# Substitutions in a minibinder against an Actinomadura I36 peptidase inhibitor

A loop tryptophan, surrounded by side chains from two binder helices, was the most distinctive residue of the site on this target, an Actinomadura protein of peptidase inhibitor family I36. The structures and outcomes described here were all computed, not measured.

Target sequence: MALVAMVPLGVVGLSAPASAGEWCGWNEICMFEDALYRGDRYVSHTAVPGRYQIDWWNGDNEISSAMNNSFDFCVRLYDNDDWTGATYTIGYDEVHSTLPGFNDRAESFIVWRCR

Starting binder, 94 residues: NEEDLSEEELEELLEEILNRLHEVQKLIKRAYRIALKNDPEYAKTLKAILDAGQKLLKNFFSSSIKKMIKKAEKAYNYLKKYESEAVDFVKKNQ

Predicted starting complex, target first:
Amino acid sequence: MALVAMVPLGVVGLSAPASAGEWCGWNEICMFEDALYRGDRYVSHTAVPGRYQIDWWNGDNEISSAMNNSFDFCVRLYDNDDWTGATYTIGYDEVHSTLPGFNDRAESFIVWRCR
Amino acid sequence: NEEDLSEEELEELLEEILNRLHEVQKLIKRAYRIALKNDPEYAKTLKAILDAGQKLLKNFFSSSIKKMIKKAEKAYNYLKKYESEAVDFVKKNQ
Repeated sequence: MALVAMVPLGVVGLSAPASAGEWCGWNEICMFEDALYRGDRYVSHTAVPGRYQIDWWNGDNEISSAMNNSFDFCVRLYDNDDWTGATYTIGYDEVHSTLPGFNDRAESFIVWRCR
Repeated sequence: NEEDLSEEELEELLEEILNRLHEVQKLIKRAYRIALKNDPEYAKTLKAILDAGQKLLKNFFSSSIKKMIKKAEKAYNYLKKYESEAVDFVKKNQ
């Protein structure tokens, strides 16, 4: 039987084109097309535990930097859109100006409480 | 300073100032979390400081790299003024 109840609290992300001009705010997770938090901002939402996919049209395989401005949540990026494959982790209150070994690779991610 | 710099030099400056900004933001946020429990009035002050600093970053992500540097420097210089008090508070309350 399929594990339908495994659907995370978060919704599989529609591409959310970055809101122009807004800083990555309190308890938000933001991902960016280019290094140094430049380019289009693809994922910007309040940190909520769950599993998320990155939209093929607006951010899939294009993410090269990220901010995790949450107090207690970690983010794990996955190479495949089904939460499998190689990973890259961004801890709470971390900003990563590049994703060494993982630039332009993320297709999905999870958020979980890690503090 | 940034008027004569190459793209690579501008990126290095941006990364440096953003790292400094992030570190001071982290410190003030740490003080805020402690103050929520130990000194709610100070927590209100720290939240207002963080919010004011964030306003200085309005339109940051849609800015040219030179404007990004200027906005980050402005936000950093603003928050930096409260760093010493926040450090002292964290030390006294841990």

That tryptophan was target W26. Binder helix 1 ran from target L36 and R38 to target F71 and D93, while helix 2 and the following loop lay against target W23. Each candidate was made from the running best and compared with it. Residues belong to the binder unless assigned to the target.

## 1. E15→P/F60→W

E15→P/F60→W was predicted to be strongly deleterious. E15 had hydrogen-bonded to target S97, and F60 had rested on target W23, but the candidate could not be placed reliably. Proline may have distorted helix 1, although its effect was not isolated.

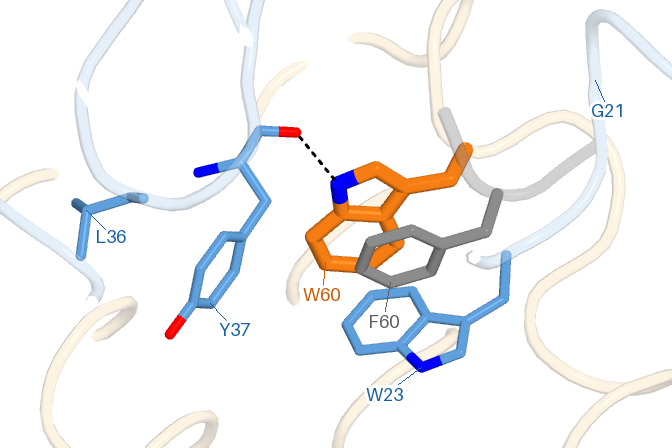
F60→W near target W23 and Y37, with the old side chain gray, the new one orange and target residues blue. Each close-up shows one of several predicted models, with close polar atoms joined by dashes; a bond that most other predictions lack is treated as absent in the text.

## 2. E11→D/K29→R

Predicted affinity decreased sharply with E11→D/K29→R. Both charges were conserved, as were the respective salt bridges to target R38 and D93. However, E7 lost its bridge to target R38 and H22 its packing against target D93, suggesting that the altered side-chain shapes shifted helix 1.

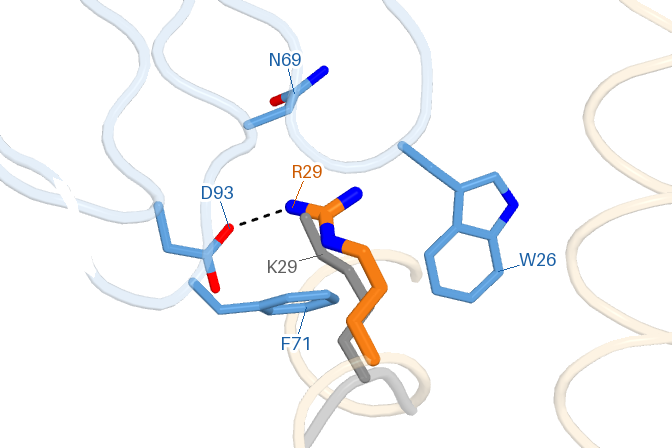
K29→R with target W26, N69, F71 and D93.

## 3. L14→W

L14→W was predicted to be beneficial and became the running best. On helix 1, leucine had only grazed target L36 and R38. The larger indole covered target L36 and hydrogen-bonded to its backbone, which leucine's side chain cannot do. K29 also gained hydrogen bonds to the backbone of target W26 and N69.

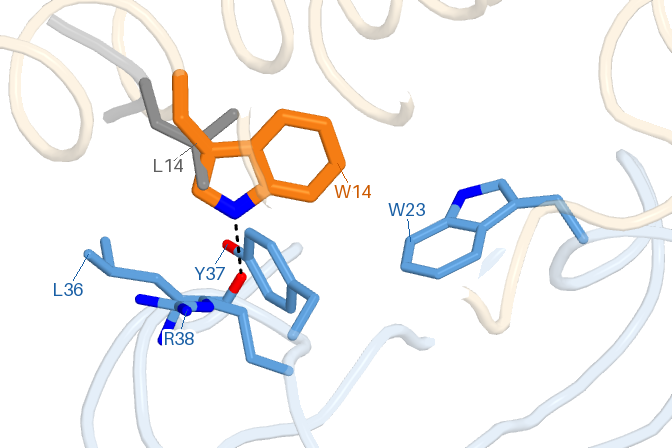
L14→W with target W23, L36, Y37 and R38.

## 4. W14→L/K29→R

W14→L/K29→R caused a large decrease in predicted affinity. Restoring leucine removed the hydrogen bond to target L36. Arginine kept the salt bridge to target D93 but lacked lysine's backbone hydrogen bonds and its contact with target F71. Either loss could have contributed.

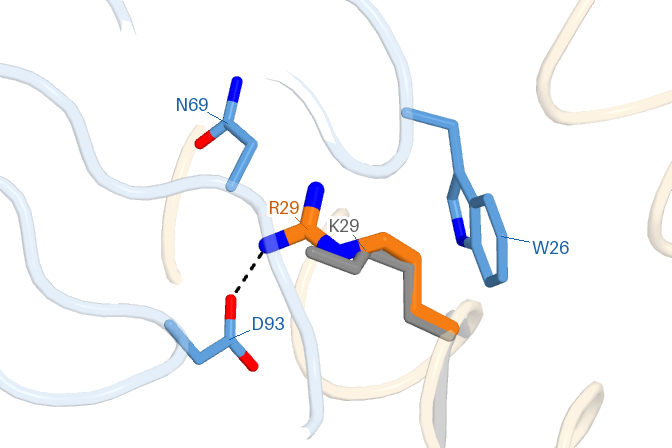
K29→R with target W26, N69 and D93, the old binder superimposed on the new pose.

## 5. H22→E

H22→E was predicted to be highly deleterious, and no dependable binding arrangement emerged. The helix 1 histidine had lain against target D93 and V95 and hydrogen-bonded to the backbone of the former. Glutamate probably removed that donor while setting one negative charge beside another.

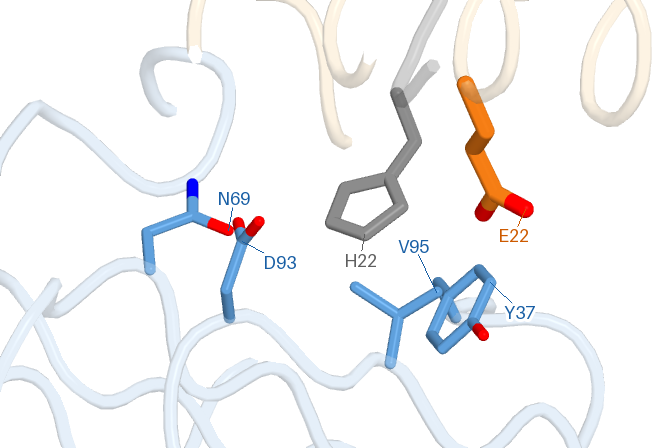
H22→E with target Y37, N69, D93 and V95.

## 6. L50→M/K58→E

With L50→M/K58→E, predicted affinity decreased. Methionine preserved helix 2's contact with target W26, although K29 lost its hydrogen bond to that residue's backbone. Loop residue K58 had brushed target G21 and E22, so reversing its charge may have introduced repulsion from that target glutamate.

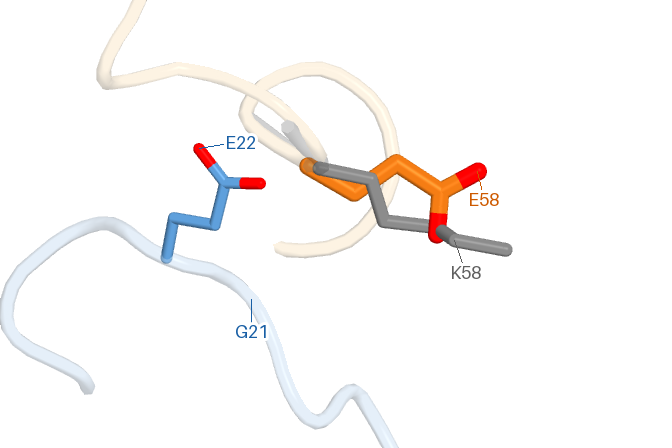
K58→E beside target G21 and E22.

## 7. K26→N/Q54→M

K26→N/Q54→M was predicted to be strongly deleterious, leaving the binder's position uncertain. K26 had contacted target D93, and Q54 on helix 2 had hydrogen-bonded to the backbone of target W23, C24 and W26. Methionine lacks the amide for those bonds, a plausible but unisolated cause.

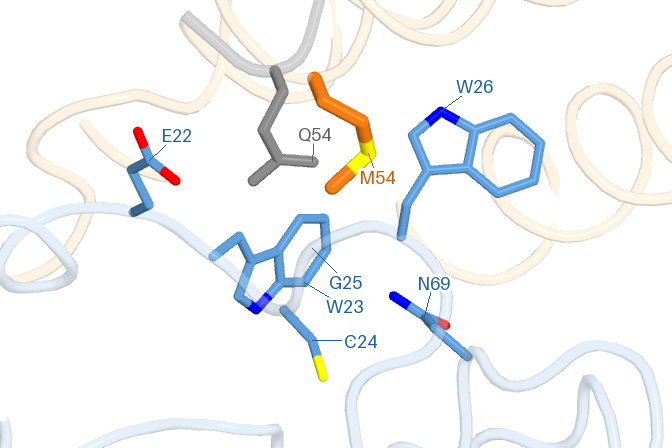
Q54→M with the target loop from E22 to W26, and target N69.

## 8. E7→K/L57→D

Predicted affinity fell steeply for E7→K/L57→D, which yielded no trustworthy model of the complex. E7 had paired with target R38, and L57 had covered target W23. Lysine would face a like charge, while aspartate would bring a carboxylate against an aromatic surface.

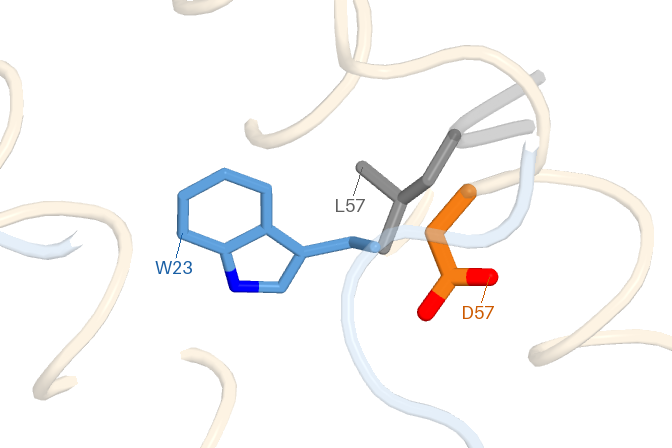
L57→D beside target W23.

## 9. E7→W/Q25→K

E7→W/Q25→K was predicted to be markedly deleterious. Tryptophan could not reproduce the salt bridge to target R38, and lysine introduced charge where Q25 had touched target W26. Without a reliable pose, the cause remained unresolved.

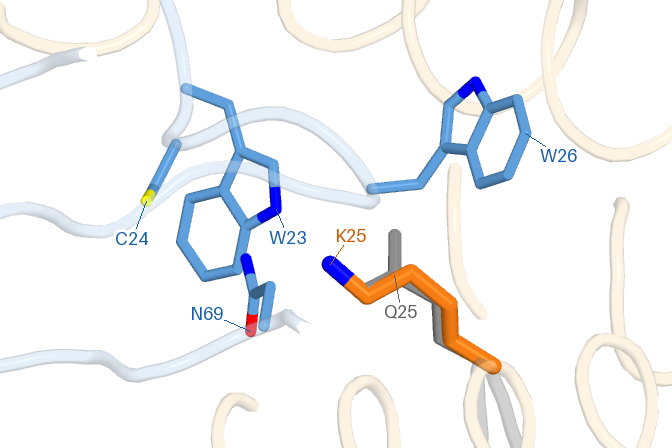
Q25→K with target W23, C24, W26 and N69.

## 10. N59→G/F61→D

Predicted affinity increased with N59→G/F61→D, and both loop substitutions were carried forward. Glycine retained the main-chain hydrogen bond to target G21. F61 had contacted target E22, W23, F32 and R41, whereas aspartate merely skimmed target S19. These contacts did not explain the gain, though glycine may have eased loop strain.

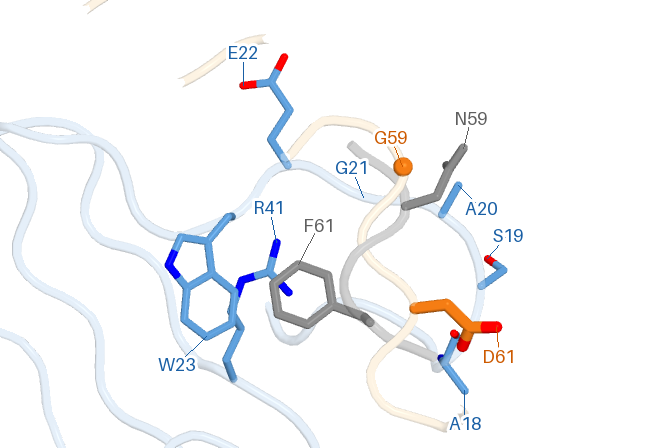
N59→G/F61→D with target S19, G21, E22, W23 and R41.

## 11. L18→F/D51→S

L18→F/D51→S was predicted to be strongly deleterious. On helix 1, phenylalanine extended leucine's contacts with target W23 and Y37 to target M67 and V95. On helix 2, serine lost aspartate's hydrogen bond to target W26, from which K47 also withdrew. The added packing apparently did not compensate, or itself displaced the binder.

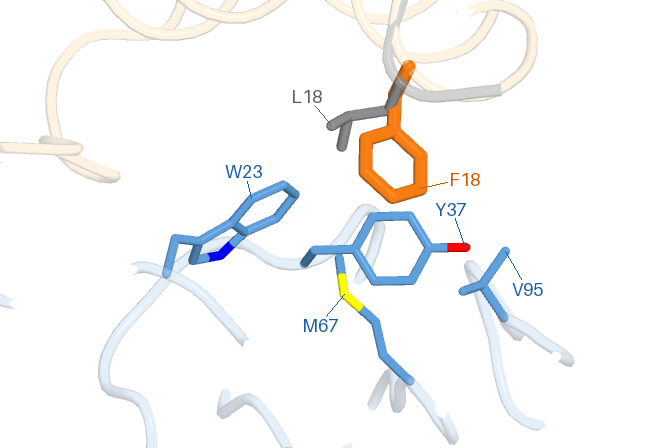
L18→F with target W23, Y37, M67 and V95.

## 12. F60→Y/S62→H

A large decrease in predicted affinity followed F60→Y/S62→H. Tyrosine stayed on target W23 and added hydrogen bonds to the backbone of target G21 and Y37, while histidine pressed against target G39, which serine had scarcely reached. Elsewhere, Q25 left target W26 and R33 left target F71, suggesting that the bulkier loop shifted the interface.

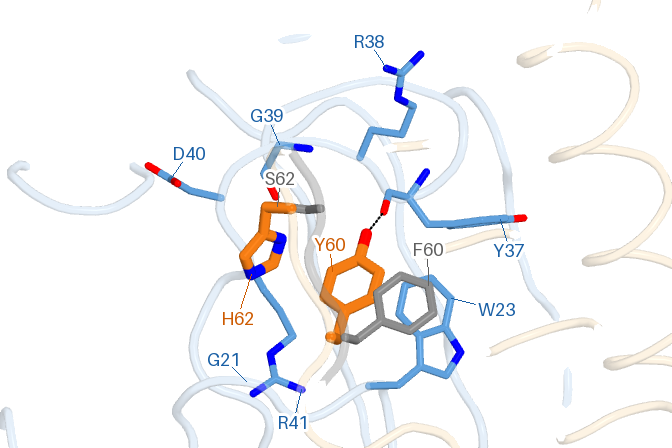
F60→Y/S62→H with target G21, W23, Y37, R38 and G39.

## 13. L18→Q

L18→Q was predicted to be neutral and was not retained. Glutamine kept the contact with target Y37 and exchanged target W23 for target M67. This position evidently tolerated a polar side chain of similar size.

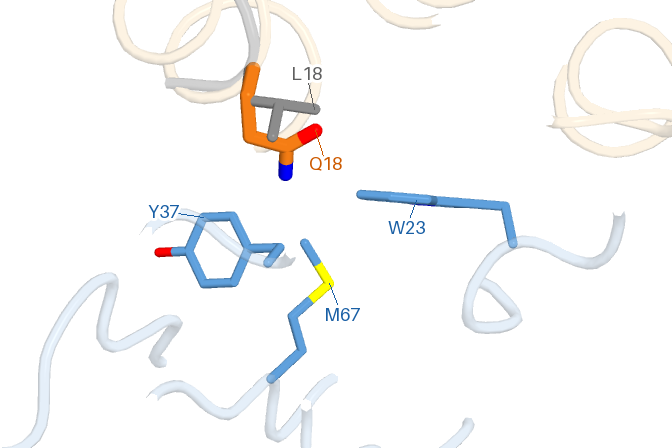
L18→Q with target W23, Y37 and M67.

## 14. F60→Y

F60→Y alone left predicted affinity essentially unchanged and was not kept. Tyrosine still lay on target W23 and added packing and a main-chain hydrogen bond at target G21. This implicated S62→H, alone or combined with tyrosine, in the failure of candidate 12.

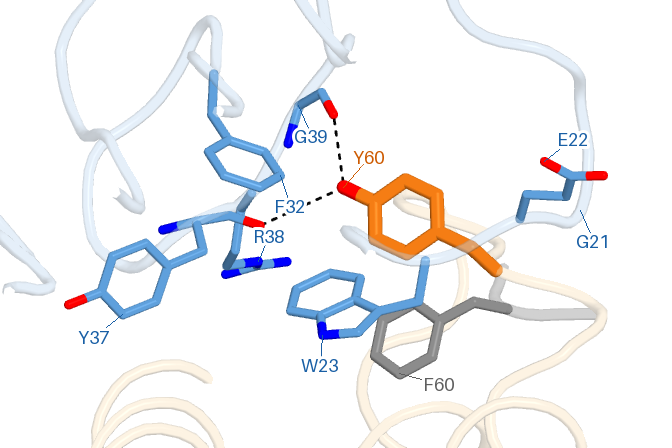
F60→Y with target G21, W23 and Y37.

## 15. K29→E/L57→F

K29→E/L57→F was predicted to be severely deleterious, with no credible docked arrangement. Glutamate could supply neither lysine's backbone hydrogen bonds nor its salt bridge, and would probably repel target D93. Phenylalanine might also have crowded target W23, where L57 had rested.

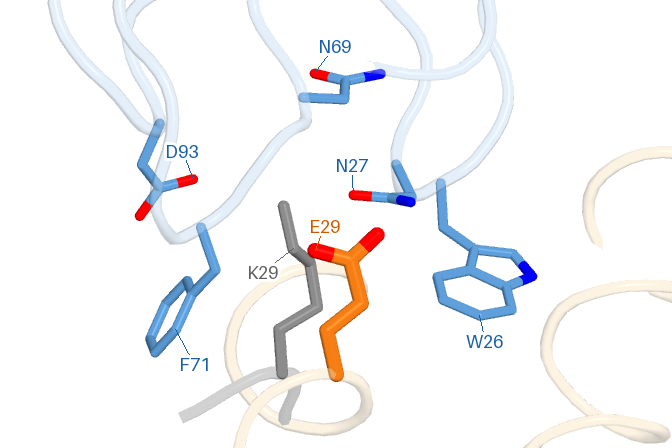
K29→E with target W26, N69, F71 and D93.

## 16. M68→F

M68→F, on helix 3, was predicted to be neutral, so methionine remained. The side chain traded contact with target R38 for contact with target W23, apparently an even exchange.

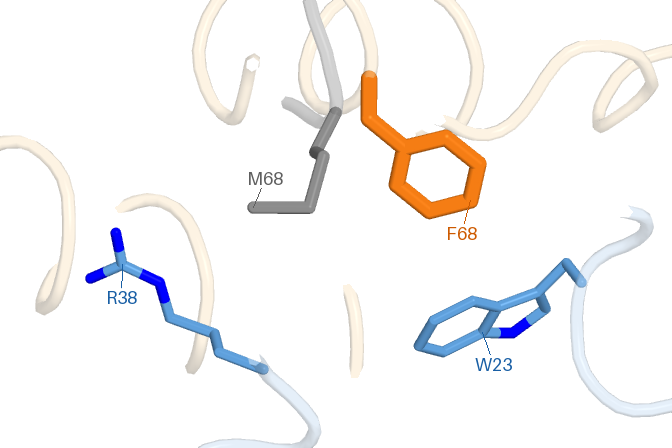
M68→F with target W23 and R38.

## 17. E11→R/F60→M

E11→R/F60→M increased predicted affinity and became the running best. Arginine stayed on target L36 but brought a like charge near target R38, which lost its salt bridges to both E11 and E7. Methionine maintained contact with target W23, and D61 gained a salt bridge to target R41. The flexible methionine may have let the loop settle, but neither substitution was tested alone.

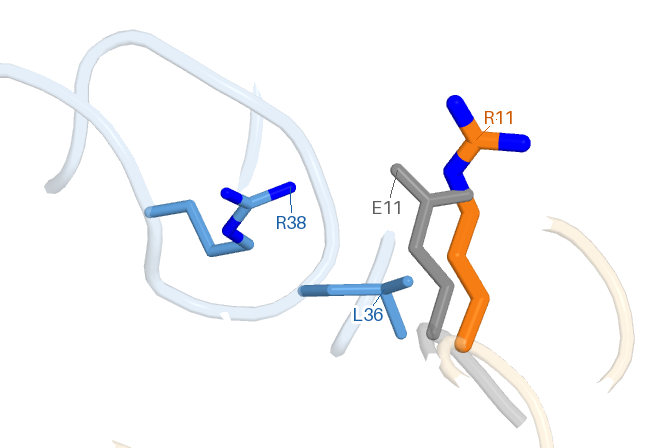
E11→R with target L36 and R38.

## 18. H22→F/R33→K

Predicted affinity decreased greatly with H22→F/R33→K. Phenylalanine contacted target Y37, M67 and V95 but gave up histidine's hydrogen bond to the backbone of target D93. The shorter lysine remained on target F71 but lost the salt bridge to target D72. Both polar losses may have mattered.

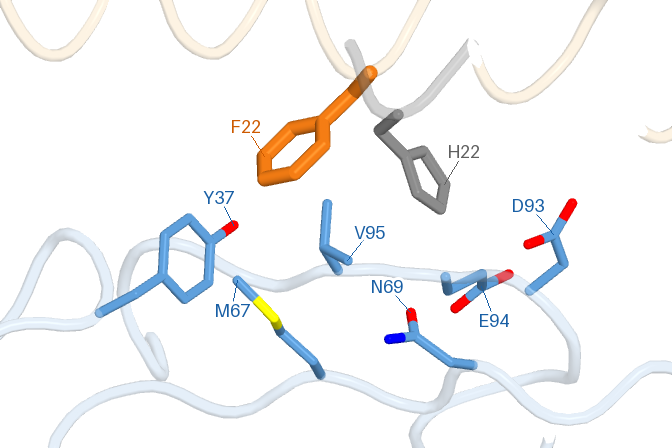
H22→F with target Y37, M67, D93 and V95.

## The best design and the target's preferences

Candidate 17 was best overall, carrying E11→R/L14→W/N59→G/F60→M/F61→D. Its interface was modelled confidently, and its predicted affinity was far above that of the starting binder.

Final sequence: NEEDLSEEELRELWEEILNRLHEVQKLIKRAYRIALKNDPEYAKTLKAILDAGQKLLKGMDSSSIKKMIKKAEKAYNYLKKYESEAVDFVKKNQ

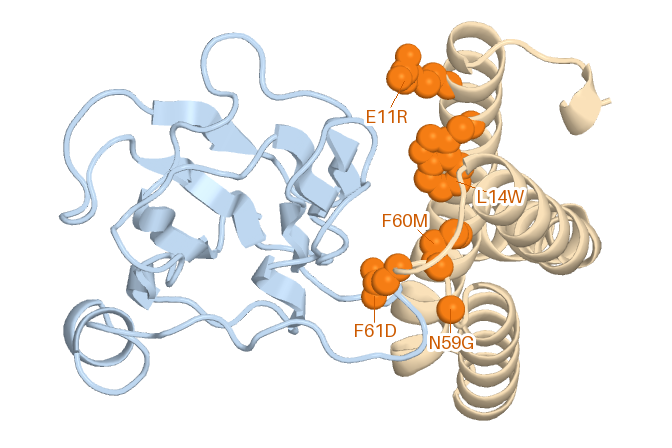
The final complex, with the target pale blue, the binder pale orange and side chains that differ from the start as orange spheres.

The predictions favored side chains that combined packing with hydrogen bonds to the target backbone. Single substitutions supported tryptophan at position 14, against target L36, and histidine over glutamate at position 22, beside target D93. Paired substitutions gave less direct support for lysine at 29, arginine at 33 near target D72, aspartate at 51 against target W26, and glutamine at 54 along the adjoining target backbone.

Target W23 was suited by nonpolar cover from L57 and M60, with G59 and D61 favored together in the binder loop. Positions 18 and 68 tolerated some variation, and the salt bridges to target R38 were dispensable in the final design. The predictions argued against negative charge near target D93 and, more tentatively, against proline in helix 1, added bulk at position 62, and trading polar anchors for extra hydrophobic contact.